Substitutions in an antibody Fv against a Lentzea anti-anti-sigma factor

The starting design is an antibody Fv whose heavy chain (HC) and light chain (LC) both rest on an anti-anti-sigma factor from Lentzea. Every structure and outcome here is a computed prediction, with nothing measured in a lab.

Target: MSRQSDGGVSVLTARAVDHDGIAVVVVSGEIDRITENSPLDEAFFAVRQSPAGLVIDLDGVTFFGSAGINMLVAVRREAASAGVPFAVVAETRLVLRPLEVSGVDALLSVHPALPDALAALRSAQPSPR

Starting design: VH: QVQLVQSGAEVKKPGASVKVSCKASGYSFVSYSINWMRQAPGQGLEWMGWIRPILGSITYADKFQGRVTFTLDTSISTAYMELSRLRSDDTAVYYCARDGPADTPASYYWGQGTLVTVSS VL: DVVMTQSPLSLPVTLGQPASISCRSSQSLLNDFGFNLLHWYLQKPGQSPQLLIYLASNRASGVPDRFSGSGSGTDFTLKISRVEAEDVGVYYCMQNLQGLITFGQGTKLEIK

Computed backbone of the complex, before any changes:
């Protein structure tokens, strides 16, 4: 059978956009155990292109819990393994509160808007050595 | 390049207040927390708390609750620490610090320190 | 209420010899996601502290590879494979689990 998507529930979308060599994965909709692989797979694909940085933009997310947290931790590990600087865009309490409660916000570079995240990644560019 | 430049040394009497400034440059000021630490002469480092501009949230270490206030002026990218009702055992070097790049979740950029001397 | 205990508190070392500093926490610093929220700092004489190791084992940018960190949970170690004159200063471990910070007492490394 096909994946579970019914009842007029918002469908998660995740797509990568380039910002001067930084990959930005824009996520909209609900992140749960069924949908979490979409943003995860998009971020992993982007990291493997050896970008100057990676952003996951959660501004359009309407549900965020343990699945979203686990997705962000997995992406953090993949980006670190590949030497790709990683940042998150999140402004709503819907996303920020679960990150605070889990303590994961301490492991992430979290910014209120895309320009802030991009600026942080430009200053985090690794030294050529 | 990220820089934190603190205000100069101060001499205060017991019972007074001191306000130490920490001017940031080279990054988006609102995107990072500022931690405040102090170090009494010949002693170790002591955390006083942090302020996070994104959420507007502040945490004071229990020891300083009720005596310390953190504020920001985002128009000049400056953080402030004010300590009131000073005692002689508040004599210390006071530091501001910011977390490191992206995946470095620990204070990485430090101000040069501000000596505050509390004496009669 | 995490207490950080360093050993030794004073560490005289001959140039070129290895050095090892222990840090023990009163509770596990390993979070639910497999990260140890334990970090090492060096404060050279007359300077601000500088980050050496973050998340137990990762060297900060610009830190020489003679510095390494290890450990998990409650017991952590900082090692210097060959001590150089520029390594003189006070070493601190630091935890930031749950957004609250505590430092160890410090270990003063001196060349004897």
């Amino acid at each position: 059978m096909s994946r579970q998507s019914d009842g007029g529930v918002s469908v998660l979308t995740a797509r990568a956009v380039d910002h001067d060599g930084i990959a930005v994965v824009v996520v909209s909709g609900e992140i749960d155990r069924i949908t979490e692989n979409s943003p995860l797979d998009e971020a992993f694909f982007a990291v493997r292109q050896s970008p100057a940085g990676l952003v996951i933009d959660l501004d359009g997310v309407t549900f965020f819990g343990s699945a979203g947290i686990n997705m962000l931790v997995a992406v953090r590990r993949e980006a670190a393994s590949a030497g790709v600087p990683f940042a998150v865009v999140a402004e709503t309490r819907l996303v920020l509160r679960p990150l605070e409660v889990s303590g994961v916000d301490a492991l992430l570079s979290v910014h209120p808007a895309l320009p802030d995240a991009l600026a942080a990644l430009r200053s985090a560019q690794p030294s050529p050595r | 390049q990220v820089q934190l430049v603190q205000s100069g040394a101060e001499v205060k009497k017991p019972g007074a207040s001191v306000k130490v400034s920490c001017k940031a440059s080279g990054y988006s000021f609102v995107s990072y927390s500022i931690n405040w630490m102090r170090q009494a002469p010949g002693q170790g480092l002591e955390w006083m708390g942090w302020i996070r501009p994104i959420l507007g949230s502040i945490t004071y270490a229990d020891k300083f609750q009720g005596r310390v206030t953190f504020t920001l002026d985002t128009s000049i990218s400056t953080a402030y620490m004010e300590l009131s009702r000073l005692r002689s055992d508040d004599t210390a070097v006071y530091y501001c610090a910011r977390d490191g790049p992206a995946d470095t979740p620990a204070s990485y950029y430090w101000g040069q320190g501000t000596l505050v001397t509390v004496s009669s | 209420d995490v207490v950080m205990t360093q050993s030794p508190l004073s560490l005289p070392v001959t140039l070129g010899q290895p050095a090892s500093i222990s840090c023990r926490s009163s509770q596990s610093l390993l979070n639910d996601f497999g990260f140890n929220l334990l970090h090492w700092y060096l404060q050279k004489p007359g300077q601000s502290p500088q980050l050496l190791i973050y998340l137990a084992s990762n060297r900060a940018s610009g830190v020489p590879d003679r510095f390494s960190g290890s450990g998990s949970g409650t017991d952590f170690t900082l090692k210097i494979s060959r001590v150089e004159a520029e390594d003189v200063g006070v070493y601190y471990c630091m935890q930031n689990l749950q957004g609250l910070i505590t430092f160890g007492q410090g270990t003063k490394l001196e060349i004897k």

Numbering is sequential along each chain, and residues without HC or LC belong to the target. In the first heavy-chain loop, HC S28 hydrogen-bonds to D116, while HC S31 and HC Y32 meet H111. In the second, HC R52 forms a salt bridge with D105, HC I54 touches P112 and HC L55 touches L96. In the third, HC A102 lies against S109 and HC P105 against L107. The first light-chain loop sets LC F33 and LC F35 on the target's helices.

Is the LC F33M variant's predicted binding stronger or weaker? Much weaker. The phenylalanine covers I69, V73 and V104 and makes a backbone hydrogen bond with R77, whereas methionine yields no reliable pose. This hydrophobic patch seems to prefer a broad, rigid ring to a flexible chain. The starting design remains the parent sequence, on which the next round builds.

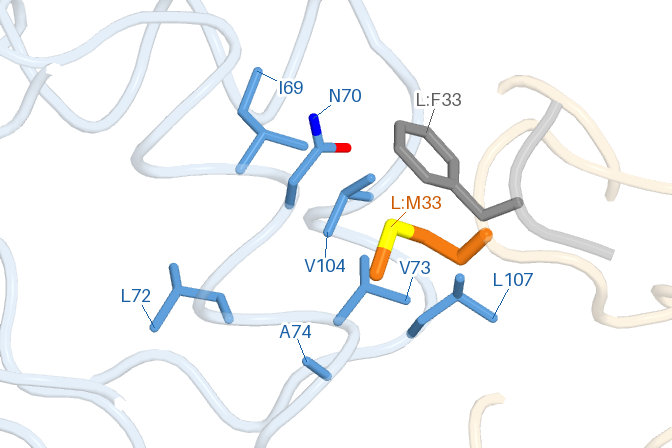
LC F33M is laid onto the parent's pose near I69, V73 and V104, with the old side chain in gray, the new one in orange and the target's residues in blue. These views use one predicted model apiece and draw its polar contacts as dashes; the text counts only contacts that most of the models share.

What impact is HC A102S + LC F35L expected to have on binding strength? It decreases sharply. The alanine sits on S109 and the phenylalanine against R76, R77 and L107, but the variant cannot be placed with confidence. The added hydroxyl, the missing ring or both could be responsible, and neither substitution is kept.

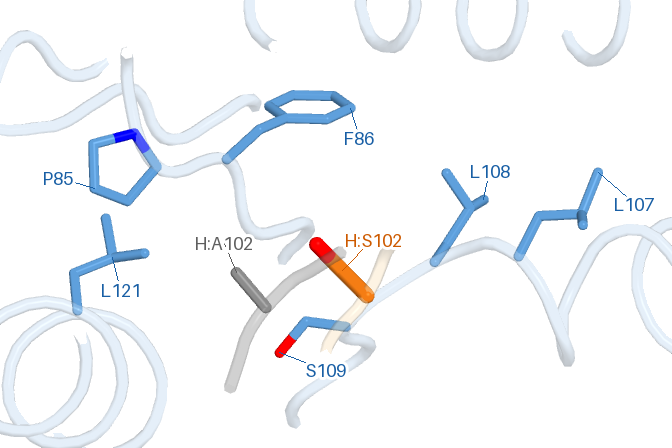
HC A102S is shown with the target's F86, L107 and S109.

After LC F35V alone, how well is the antibody predicted to bind? Probably far less well than before. No dependable pose remains, so the phenylalanine stays. A ring can lie along arginine side chains such as R76 and R77 while also reaching L107, which valine is likely too short to do.

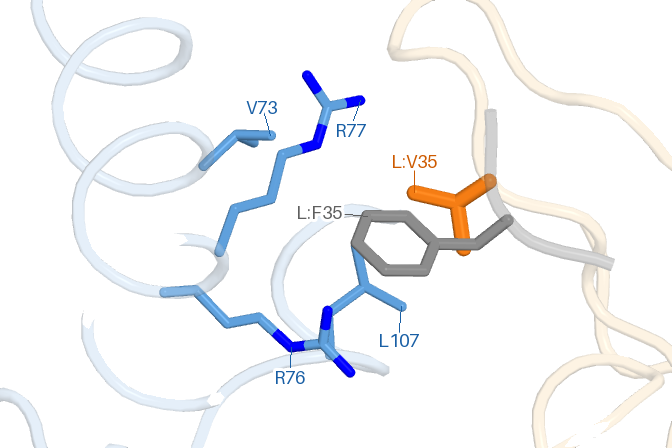
LC F35V appears beside V73, R76, R77 and L107.

If HC R52N goes in, is the modelled complex more or less stable? Much less stable. Asparagine is short and neutral, unable to reproduce the salt bridge to D105, and the antibody's placement becomes uncertain. This acidic spot appears to need a positive partner, and arginine is retained.

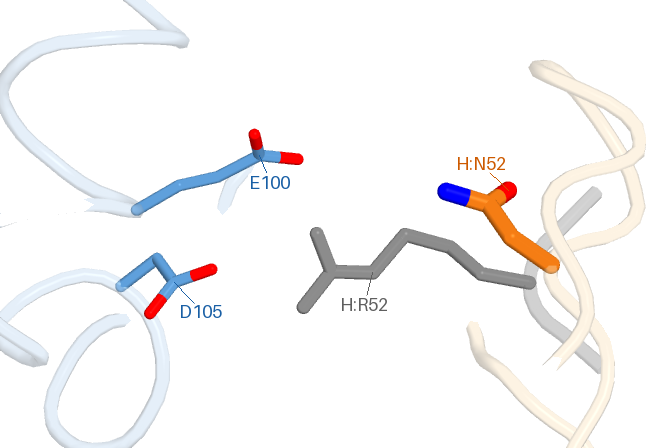
HC R52N is overlaid on the parent's pose, with E100 and D105 drawn.

Does HC S28T outperform the parent sequence in predicted binding? No, they perform alike. Serine hydrogen-bonds to D116, while threonine simply rests against it. That hydrogen bond therefore looks dispensable, at least with a similar small residue in place. The parent sequence keeps serine.

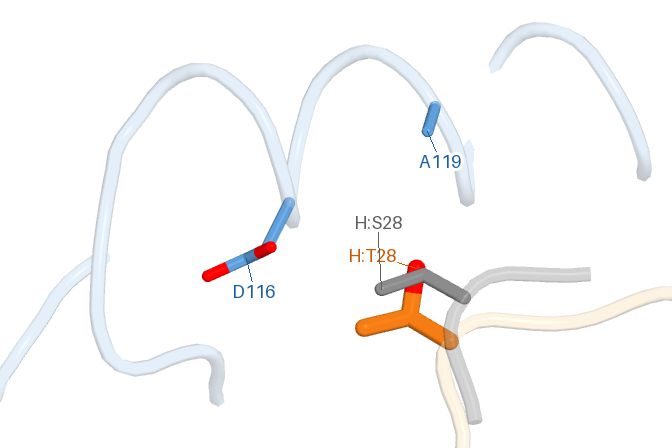
HC S28T is seen with D116 and A119.

Which word fits the computed binding of HC Y32F + HC A102R, stronger or weaker? Weaker, by a wide margin. The ring against H111 loses its hydroxyl, and the small residue on S109 becomes long and charged. Crowding by arginine is plausible, but there is no trustworthy pose to inspect and the two effects cannot be separated. Both are dropped.

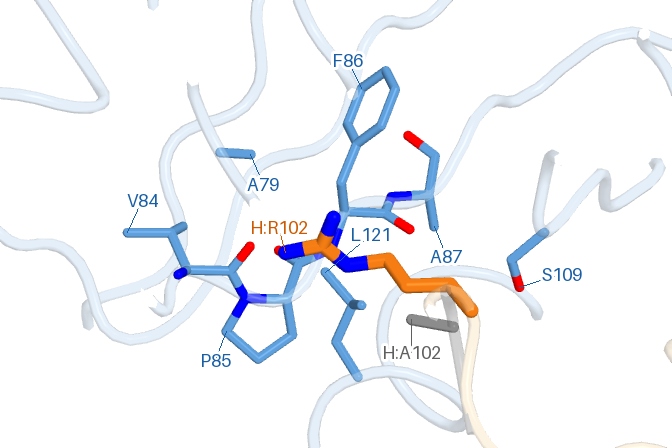
HC A102R is placed on the parent's pose among V84, P85, F86 and S109.

How does HC L55F affect predicted binding strength? It increases greatly. Leucine touches only L96, whereas phenylalanine spreads across L96, E100 and D105 and adds a backbone hydrogen bond with R93. Neighbouring HC I54 also gains contact with H111. The larger ring seems to cover this helical surface more fully, and the variant becomes the parent sequence.

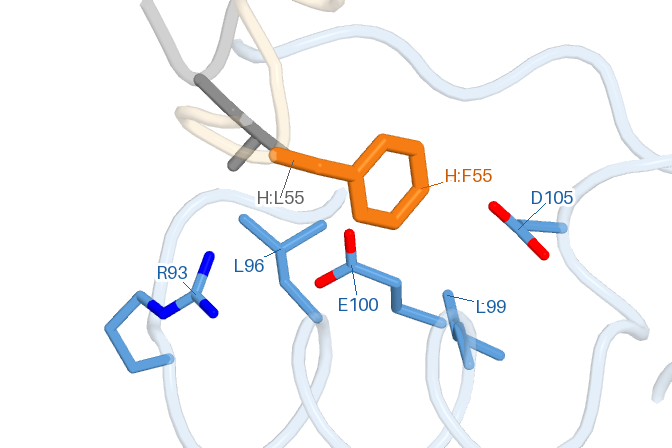
HC L55F is shown with R93, L96, E100 and D105.

After HC S28P + HC F55L, how well is the antibody expected to bind? Probably far worse than before. Proline removes the hydroxyl available to D116 and restricts the backbone, while leucine gives up the ring spanning L96, E100 and D105. No convincing pose emerges. The previous round suggests that losing the ring is costly, and proline may add to the damage. Neither carries forward.

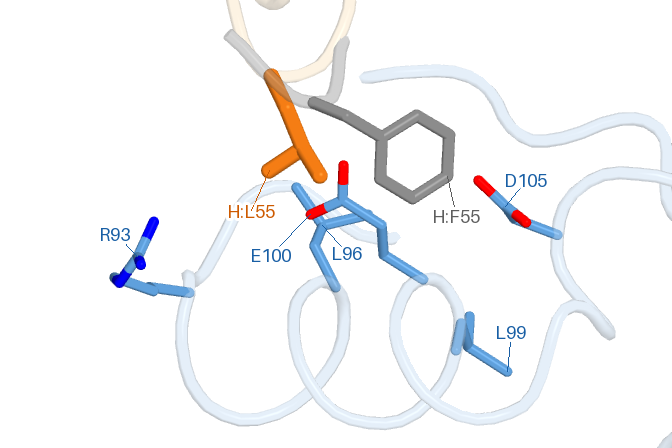
HC F55L appears alongside R93, L96, E100 and D105.

With HC I54L + HC D103G, is the predicted complex more or less stable? More stable. Leucine keeps isoleucine's contacts with L96, H111 and P112 and also reaches V110. Glycine gives up aspartate's salt bridge and packing with R76, retaining only the backbone hydrogen bond. A better fit against the target's strand or a more flexible loop could explain the gain, but neither substitution is tested alone. Both enter the parent sequence.

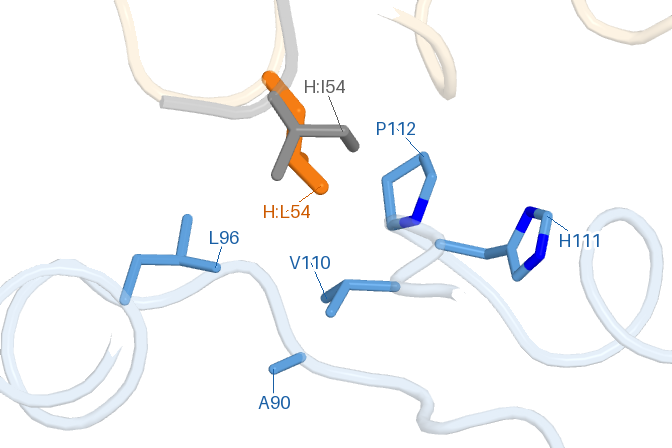
HC I54L is drawn with L96, V110, H111 and P112.

Is HC G103Y predicted to outperform this new parent sequence? No, the two are about level. In place of glycine's backbone hydrogen bond with R76, tyrosine lies against R76, A79, A80, V84, P85 and F86 and hydrogen-bonds to the backbone of A80 and V84. The contacts do not explain why so much added surface brings no gain. Glycine stays.

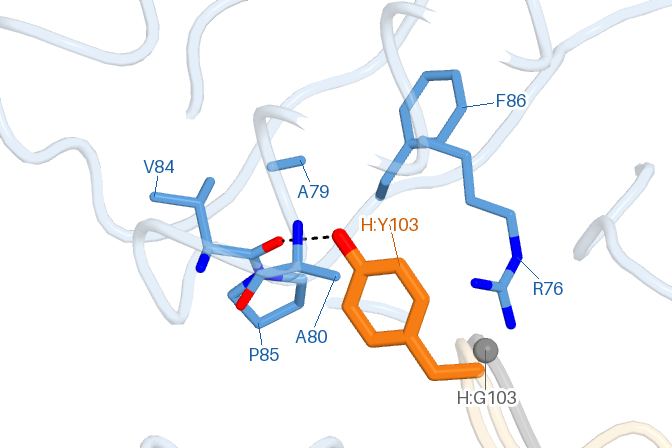
HC G103Y is seen among R76, A79, A80, V84, P85 and F86.

Is modelled binding stronger or weaker with LC L55K? Far weaker. This leucine in the second light-chain loop rests on L107, whereas lysine brings a positive charge close to R76. HC G103 loses its hydrogen bond with R76 and LC F35 its contact with R77, although HC A102 gains contact with S109. Repulsion probably unsettles the area, and the substitution is discarded.

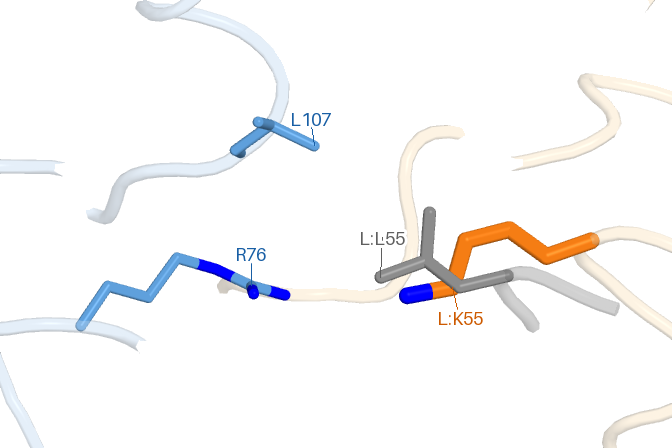
LC L55K is shown with R76 and L107.

What does LC G34R do to computed binding strength? It leaves it essentially unaffected. Glycine only grazes R77, and arginine does no more. Although it sits between two interface phenylalanines, this position seems too peripheral for the added charge to matter. The parent sequence is unchanged.

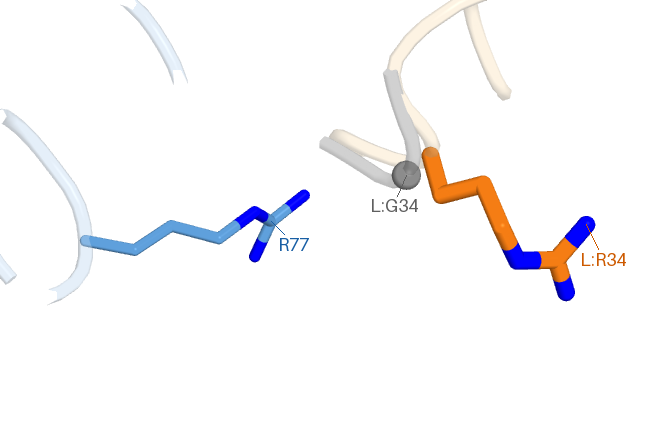
LC G34R appears with the target's R77.

After HC R52K, how well is the antibody predicted to bind? Probably better than before. In the parent sequence, arginine now forms salt bridges with both E100 and D105, and lysine keeps both. This agrees with the need for positive charge inferred from asparagine, though the contacts do not show why lysine is preferred. It is carried forward.

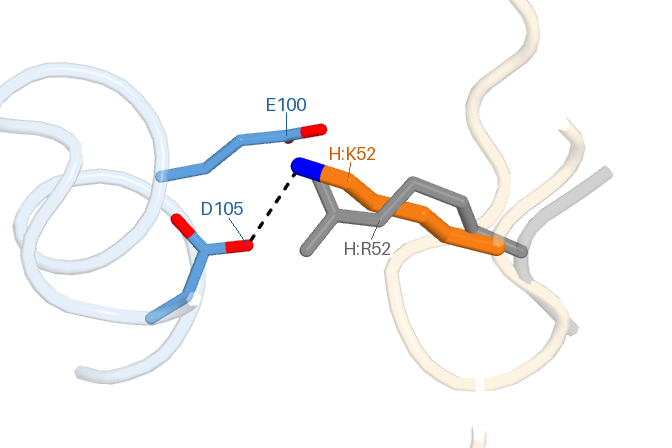
HC R52K is drawn beside E100 and D105.

If HC L54F goes in, is the complex expected to be more or less stable? Much less stable. Phenylalanine meets the same L96, V110, H111 and P112 as leucine, yet HC S28 loses both its hydrogen bond and its packing with D116. Since HC S28T sheds that bond harmlessly, the loss may signal a wider shift caused by the bulky ring. Leucine is retained.

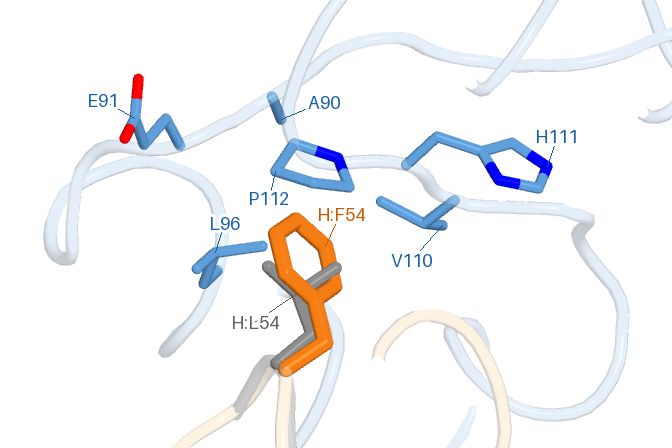
HC L54F is shown with L96, V110, H111 and P112.

The best design overall carries HC R52K + HC I54L + HC L55F + HC D103G. It has a confidently modelled interface and is predicted to bind far better than the starting design.

Final design: VH: QVQLVQSGAEVKKPGASVKVSCKASGYSFVSYSINWMRQAPGQGLEWMGWIKPLFGSITYADKFQGRVTFTLDTSISTAYMELSRLRSDDTAVYYCARDGPAGTPASYYWGQGTLVTVSS VL: DVVMTQSPLSLPVTLGQPASISCRSSQSLLNDFGFNLLHWYLQKPGQSPQLLIYLASNRASGVPDRFSGSGSGTDFTLKISRVEAEDVGVYYCMQNLQGLITFGQGTKLEIK

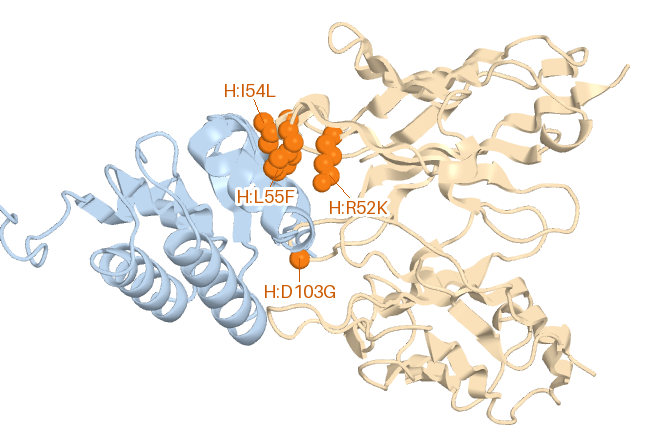
The whole final complex is shown with the target in pale blue, the antibody in pale orange and the side chains that differ from the start as orange spheres.

Against this target, the predictions favor aromatic rings on the helices: LC F33 over I69, V73 and V104, LC F35 along R76, R77 and L107, and HC F55 across L96, E100 and D105. They favor a positive residue at HC 52 facing E100 and D105, with lysine ahead of arginine, and an aliphatic side chain such as leucine at HC 54. There is latitude elsewhere, as HC 28 accepts serine or threonine, HC 103 glycine or tyrosine, and LC 34 glycine or arginine. The changes to avoid are trading those rings for aliphatic side chains, removing the charge at HC 52, putting a bulky ring at HC 54 and bringing a positive charge near R76 from LC 55.